Researcher: The target is Protein GrpE 2 from Buchnera aphidicola subsp. Baizongia pistaciae: MNDIDKHKKETQTESKNDLNNTTITQNNVSDDCQNQDKINSLKQKILEIKKHISEVKLREQAEIENINKNTKNKIKIIIDTQLENFFRNLIPIIDSLKNIRKDINKYNNIKDNNMIQGIPLILKSLLTVTEKFGLKINNKKGKLFDPKLHTTIPNENCKNINEYYVSEIIQDGYTFHEKIIRKAIVKLSKDKKT

The starting design is a 92-residue minibinder: SNKLLDAFIAVAKPLIKLYQLPKPAIKKIKKIVKEDGDEEVEKKLKRYINAPELIADLLKEAFQLIIDLIEEKGGATDEEEEVKEQMKKIIN

How does it sit on the target?

Modeller: The prediction can't place it reliably, so its contacts are unknown. All structures and binding outcomes here are computed, with no experiment behind them.

Researcher: Would you expect P14V/L18M/Y48I, spanning the binder's first and second helices, to destabilise the complex?

Modeller: Yes, it is likely destabilised, so the starting design stays. Neither version has a dependable pose, and contacts can't explain the decline.

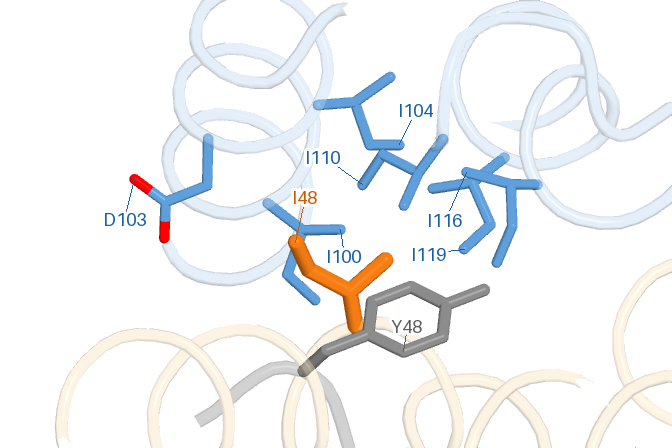
Y48I, with the old binder laid onto the new pose, the old side chain gray, the new one orange, and target residues including Ile100, Ile104 and Ile116 blue. Dashes in these pictures mark polar contacts in a single prediction; the text counts only contacts that most of the models share.

Researcher: How would you categorise L18A/Y48F: affinity-enhancing, reducing or neutral?

Modeller: Neutral, by prediction. Shortening binder Leu18 and removing the hydroxyl from binder Tyr48 leaves the placement unresolved.

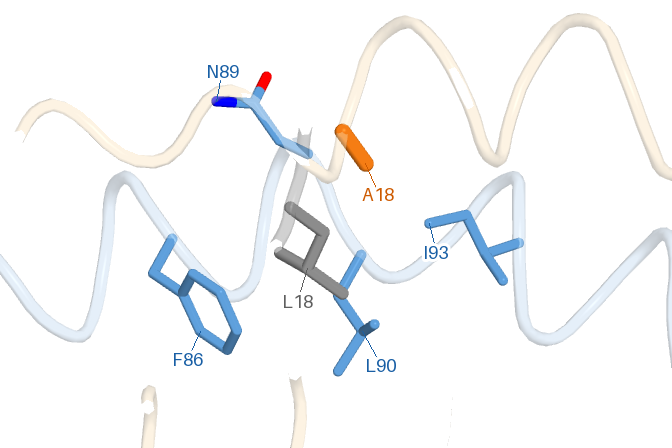
L18A, shown with target Phe86, Asn89, Leu90 and Ile93.

Researcher: How does binding shift, if at all, with N50Y in the second helix?

Modeller: It isn't predicted to shift appreciably. An aromatic ring replaces a small amide, but no clear binding mode emerges.

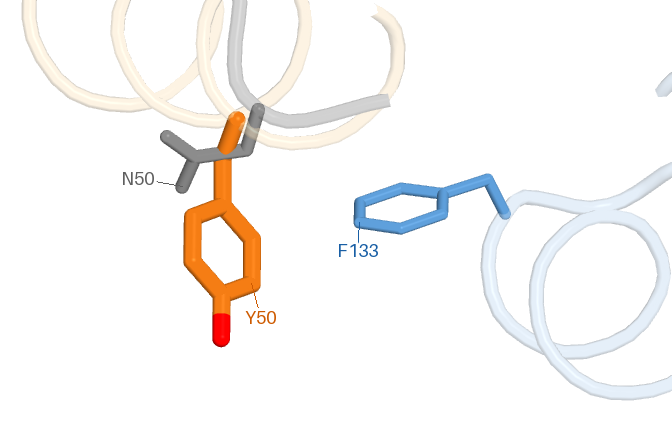
N50Y, shown with target Phe133.

Researcher: Is the binder worse after I29W/I32L in the first helix?

Modeller: No, it is expected to bind about the same. Its position remains uncertain even with the bulky tryptophan, and the starting design stands.

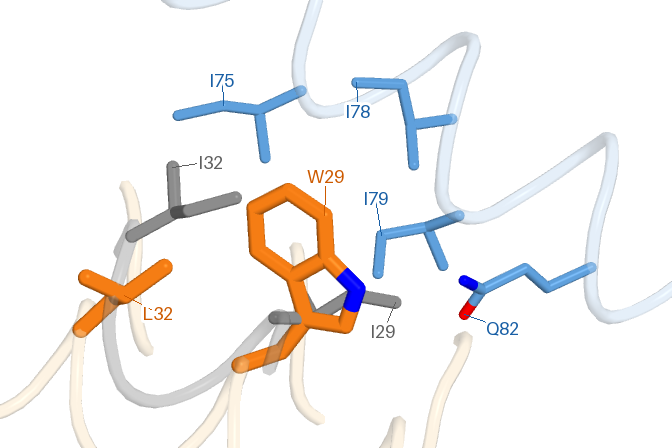
I29W/I32L, shown with target Ile75, Ile78, Ile79 and Gln82.

Researcher: Is L59F/L65I, replacing two leucines in the second helix, predicted to strengthen or weaken binding?

Modeller: It is predicted to strengthen it greatly, and the binder now has a well-defined pose. Binder Phe59 rests against target Leu90, while binder Ile65 meets target Met115, Gly118 and Ile119. The larger ring and altered branching may fit this nonpolar helical surface better, though neither swap can be credited alone. This becomes the best design so far.

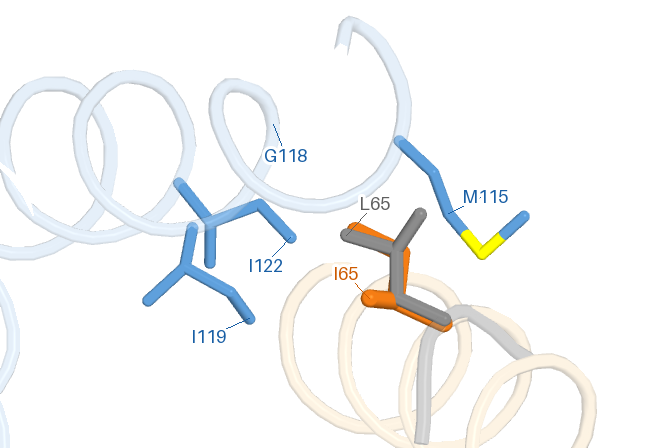
L65I, shown with target Met115, Gly118, Ile119 and Ile122.

Researcher: On that background, is V11Y/P22I/D36K a neutral change?

Modeller: All three sit in the binder's first helix. Val11 touches target Ser96, Leu97 and Ile100, Pro22 lies against target Phe86, and Asp36 grazes target Lys72. The change is predicted to be strongly detrimental and is dropped. The pose becomes unreliable again, so there are no new contacts to read. Crowding by tyrosine or repulsion between lysines is conceivable, but speculative.

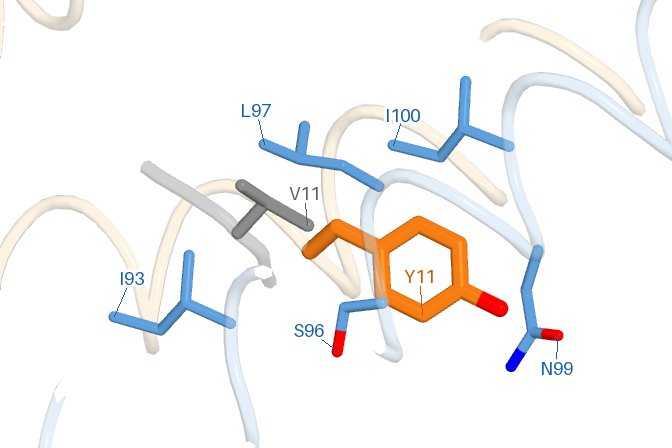
V11Y, shown with target Ile93, Ser96, Leu97 and Ile100.

Researcher: Would you expect L4F/V41Y to destabilise the complex?

Modeller: Binder Leu4, early in the first helix, nestles among target Ile104, Ile110 and Ile116. Binder Val41, in the second, touches target Lys72. Yes, the complex is likely destabilised a great deal, so neither swap stays.

Binder Phe4 meets target Asp103, Tyr107 and Ile110, and binder Tyr41 hydrogen-bonds to the backbone of target Lys72. Meanwhile binder Asp38 loses that lysine, and binder Arg47 comes close to the like-charged target Lys132. The two rings may disturb the fit by more than a hydrogen bond repays.

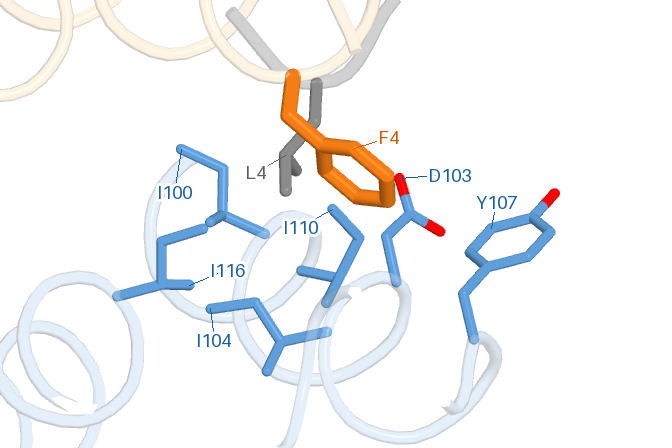
L4F, shown with target Asp103, Ile104, Tyr107, Ile110 and Ile116.

Researcher: Is F8A affinity-enhancing, reducing or neutral?

Modeller: Binder Phe8, in the first helix, lies against target Ile100 and Ile119. The swap probably reduces predicted affinity, though that is uncertain, and it is set aside. The alanine touches target Met115 instead. Binder Leu4 trades target Ile104 for Tyr107, and binder Val11 loses target Ser96 and Leu97. In this background, removing the ring may loosen the neighbouring packing.

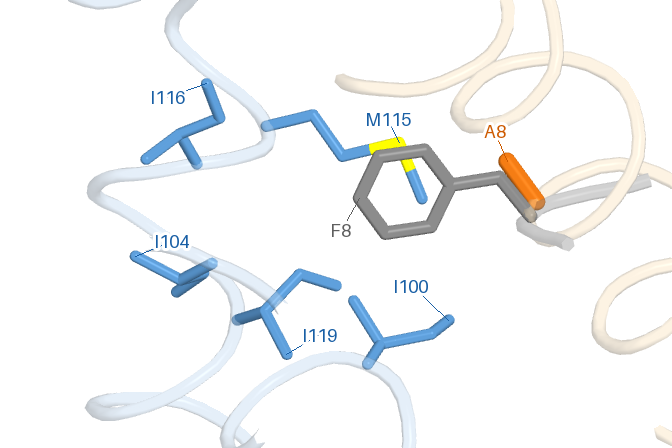
F8A, shown with target Ile100, Met115 and Ile119.

Researcher: Which way, if any, does binding move with V33L/R47Y?

Modeller: Binder Val33, in the first helix, only brushes target Ile75, and binder Arg47, in the second, leans on target Phe133. Predicted binding hardly moves, so the pair isn't kept. Binder Leu33 makes fuller contact with that isoleucine, and binder Tyr47 keeps the phenylalanine while hydrogen-bonding to target Lys132. However, binder Leu4 loses target Ile104 and Ile116, so gains and losses may cancel.

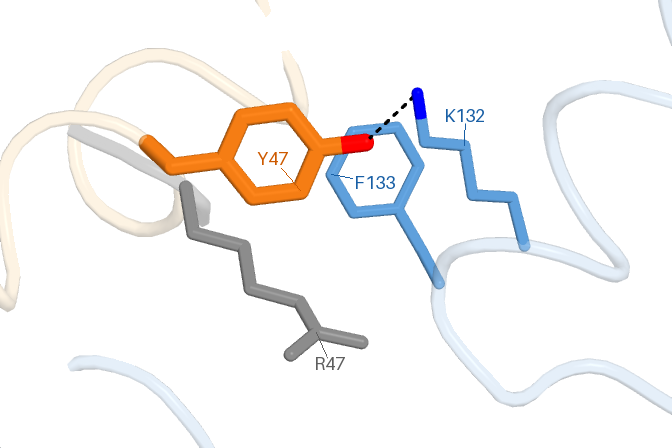
R47Y, shown with target Lys132 and Phe133.

Researcher: Does D36N make a worse binder than the best design so far?

Modeller: Binder Asp36, late in the first helix, has only a glancing contact with target Lys72. No, the variant is predicted to bind better, and it is carried forward. Binder Asn36 settles against target Thr71. A neutral amide of similar size is plausibly easier to tuck against the target helix than a carboxylate, which is costly to remove from water.

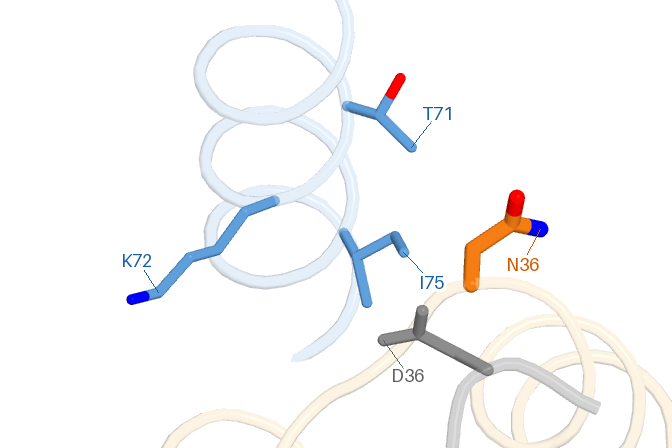
D36N, shown with target Thr71, Lys72 and Ile75.

Researcher: Should E40S/V41A/L58F strengthen or weaken binding?

Modeller: In the binder's second helix, Glu40 forms a salt bridge with target Lys76, Val41 touches target Lys72, Ile75 and Lys76, and Leu58 meets target Ser125 and Leu126. The variant is predicted to weaken binding sharply and is discarded.

Binder Ser40 merely skims target Lys72, and binder Ala41 keeps only target Ile75, although binder Phe58 adds target Val129. Losing the salt bridge and nearby packing is a reasonable explanation, but the larger ring could also contribute.

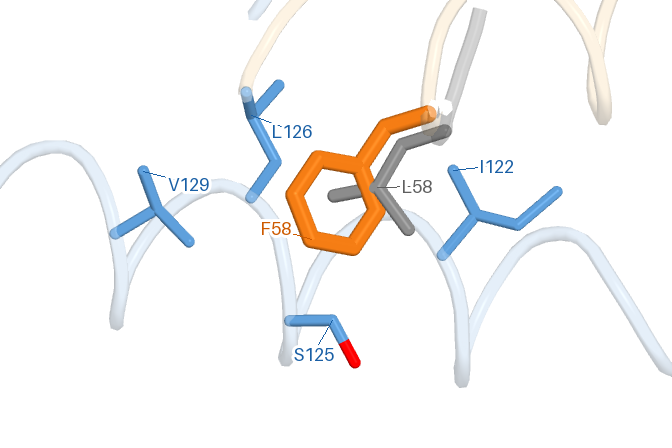
L58F, shown with target Ile122, Ser125, Leu126 and Val129.

Researcher: Is F8A/I32L/P52I neutral as far as binding goes?

Modeller: Binder Phe8 contacts target Ile100 and Ile119, binder Ile32 meets target Ile75, and binder Pro52, in the second helix, touches target Phe86. No, the combination is predicted to be beneficial, and it becomes the best design so far.

Binder Ala8 scarcely reaches the target, while binder Leu32 and Ile52 keep their predecessors' partners. Binder Phe59 gains target Phe86, and binder Leu4 gains target Ile100. Replacing proline may regularise the helix by allowing a backbone hydrogen bond. Since F8A alone looks probably unfavorable, its effect may be offset here or depend on context, and no single swap can take the credit.

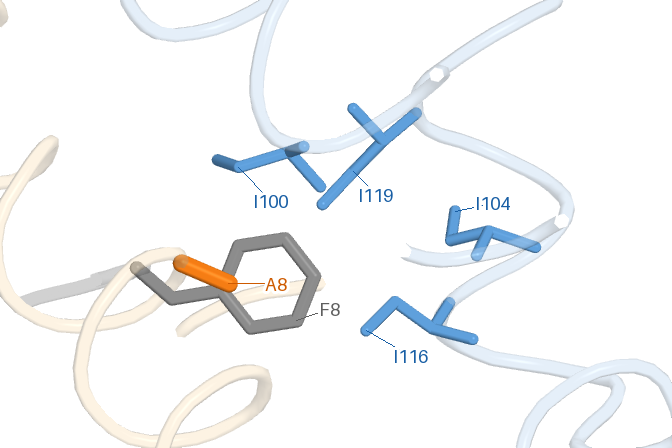
F8A, shown with target Ile100, Ile104, Ile116 and Ile119.

Researcher: Would D68V be expected to destabilise the complex?

Modeller: Binder Asp68, in the second helix, rests on target Met115. No, stability likely stays about the same, and the aspartate is retained. Valine touches the same methionine, while binder Glu72 loses it and binder Ser1 picks up target Ile110. A more hydrophobic side chain seems to offer little here.

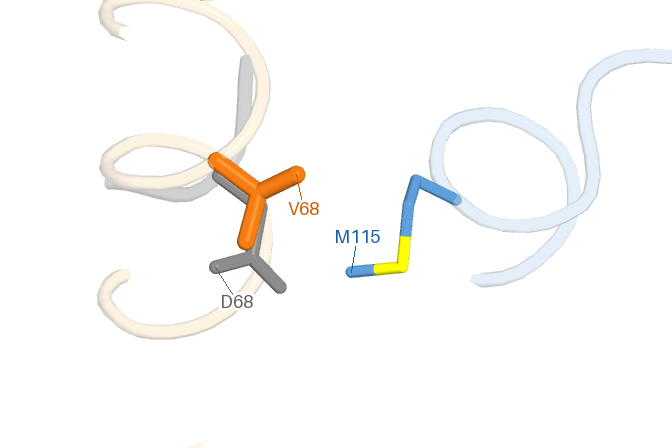
D68V, shown with target Met115.

Researcher: Would you class V11A/R47Y/I55V as enhancing affinity, reducing it or neutral?

Modeller: Binder Val11 now only grazes the target around Leu97. Binder Arg47 hydrogen-bonds to the backbone of target Lys132 and touches target Phe133, while binder Ile55, also in the second helix, meets target Phe86, Leu126 and Val129. The variant is computed to be about neutral and isn't adopted.

Binder Ala11 has no consistent partner, binder Tyr47 keeps only target Phe133, and binder Val55 loses target Val129. Those lost contacts may be dispensable, or balanced by gains such as binder Ala7 reaching target Ile100.

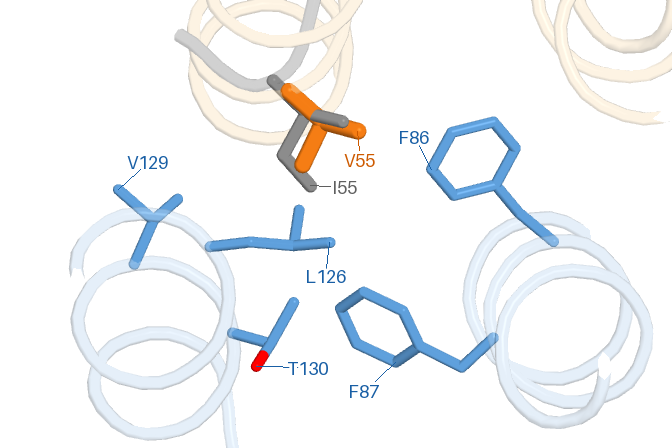
I55V, shown with target Phe86, Leu126 and Val129.

Researcher: Which design is best overall?

Modeller: The one carrying F8A/I32L/D36N/P52I/L59F/L65I, which has a confidently modelled interface and far better predicted binding than the start: SNKLLDAAIAVAKPLIKLYQLPKPAIKKIKKLVKENGDEEVEKKLKRYINAIELIADLFKEAFQIIIDLIEEKGGATDEEEEVKEQMKKIIN

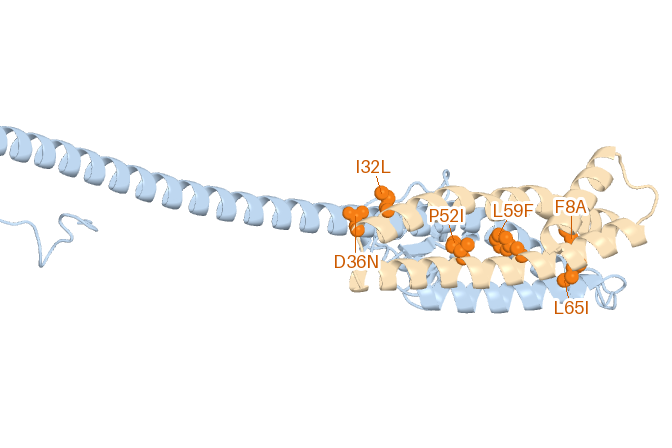
The whole final complex, with the target pale blue, the binder pale orange and the side chains that differ from the start as orange spheres.

Researcher: What does this target want from a binder?

Modeller: The predictions favor a long hydrophobic face laid against the target's helices. At its centre, binder Leu18, Pro22, Ile52, Ile55 and Phe59 gather around target Phe86. An aromatic ring at binder position 59, paired with isoleucine at 65 near target Gly118 and Ile122, brings the largest predicted gain. Aliphatic side chains extend the face, with binder Leu4 among target Ile100, Ile104, Ile110 and Ile116, and binder Leu32 and Val41 on target Ile75.

Around the target's Thr71 to Asp80 stretch, the predictions favor a neutral amide at binder position 36. The modelled interface also pairs charges there, though none is tested alone: binder Asp38, Glu40 and Lys44 bridge to target Lys72, Lys76 and Asp80 respectively.

They disfavor the combinations that put aromatic rings at binder positions 4 and 41, trim 40 and 41 while enlarging 58, or join tyrosine at 11 with isoleucine at 22 and lysine at 36. An added local contact can coincide with losses far away, so what they favor is a fit maintained along both binder helices.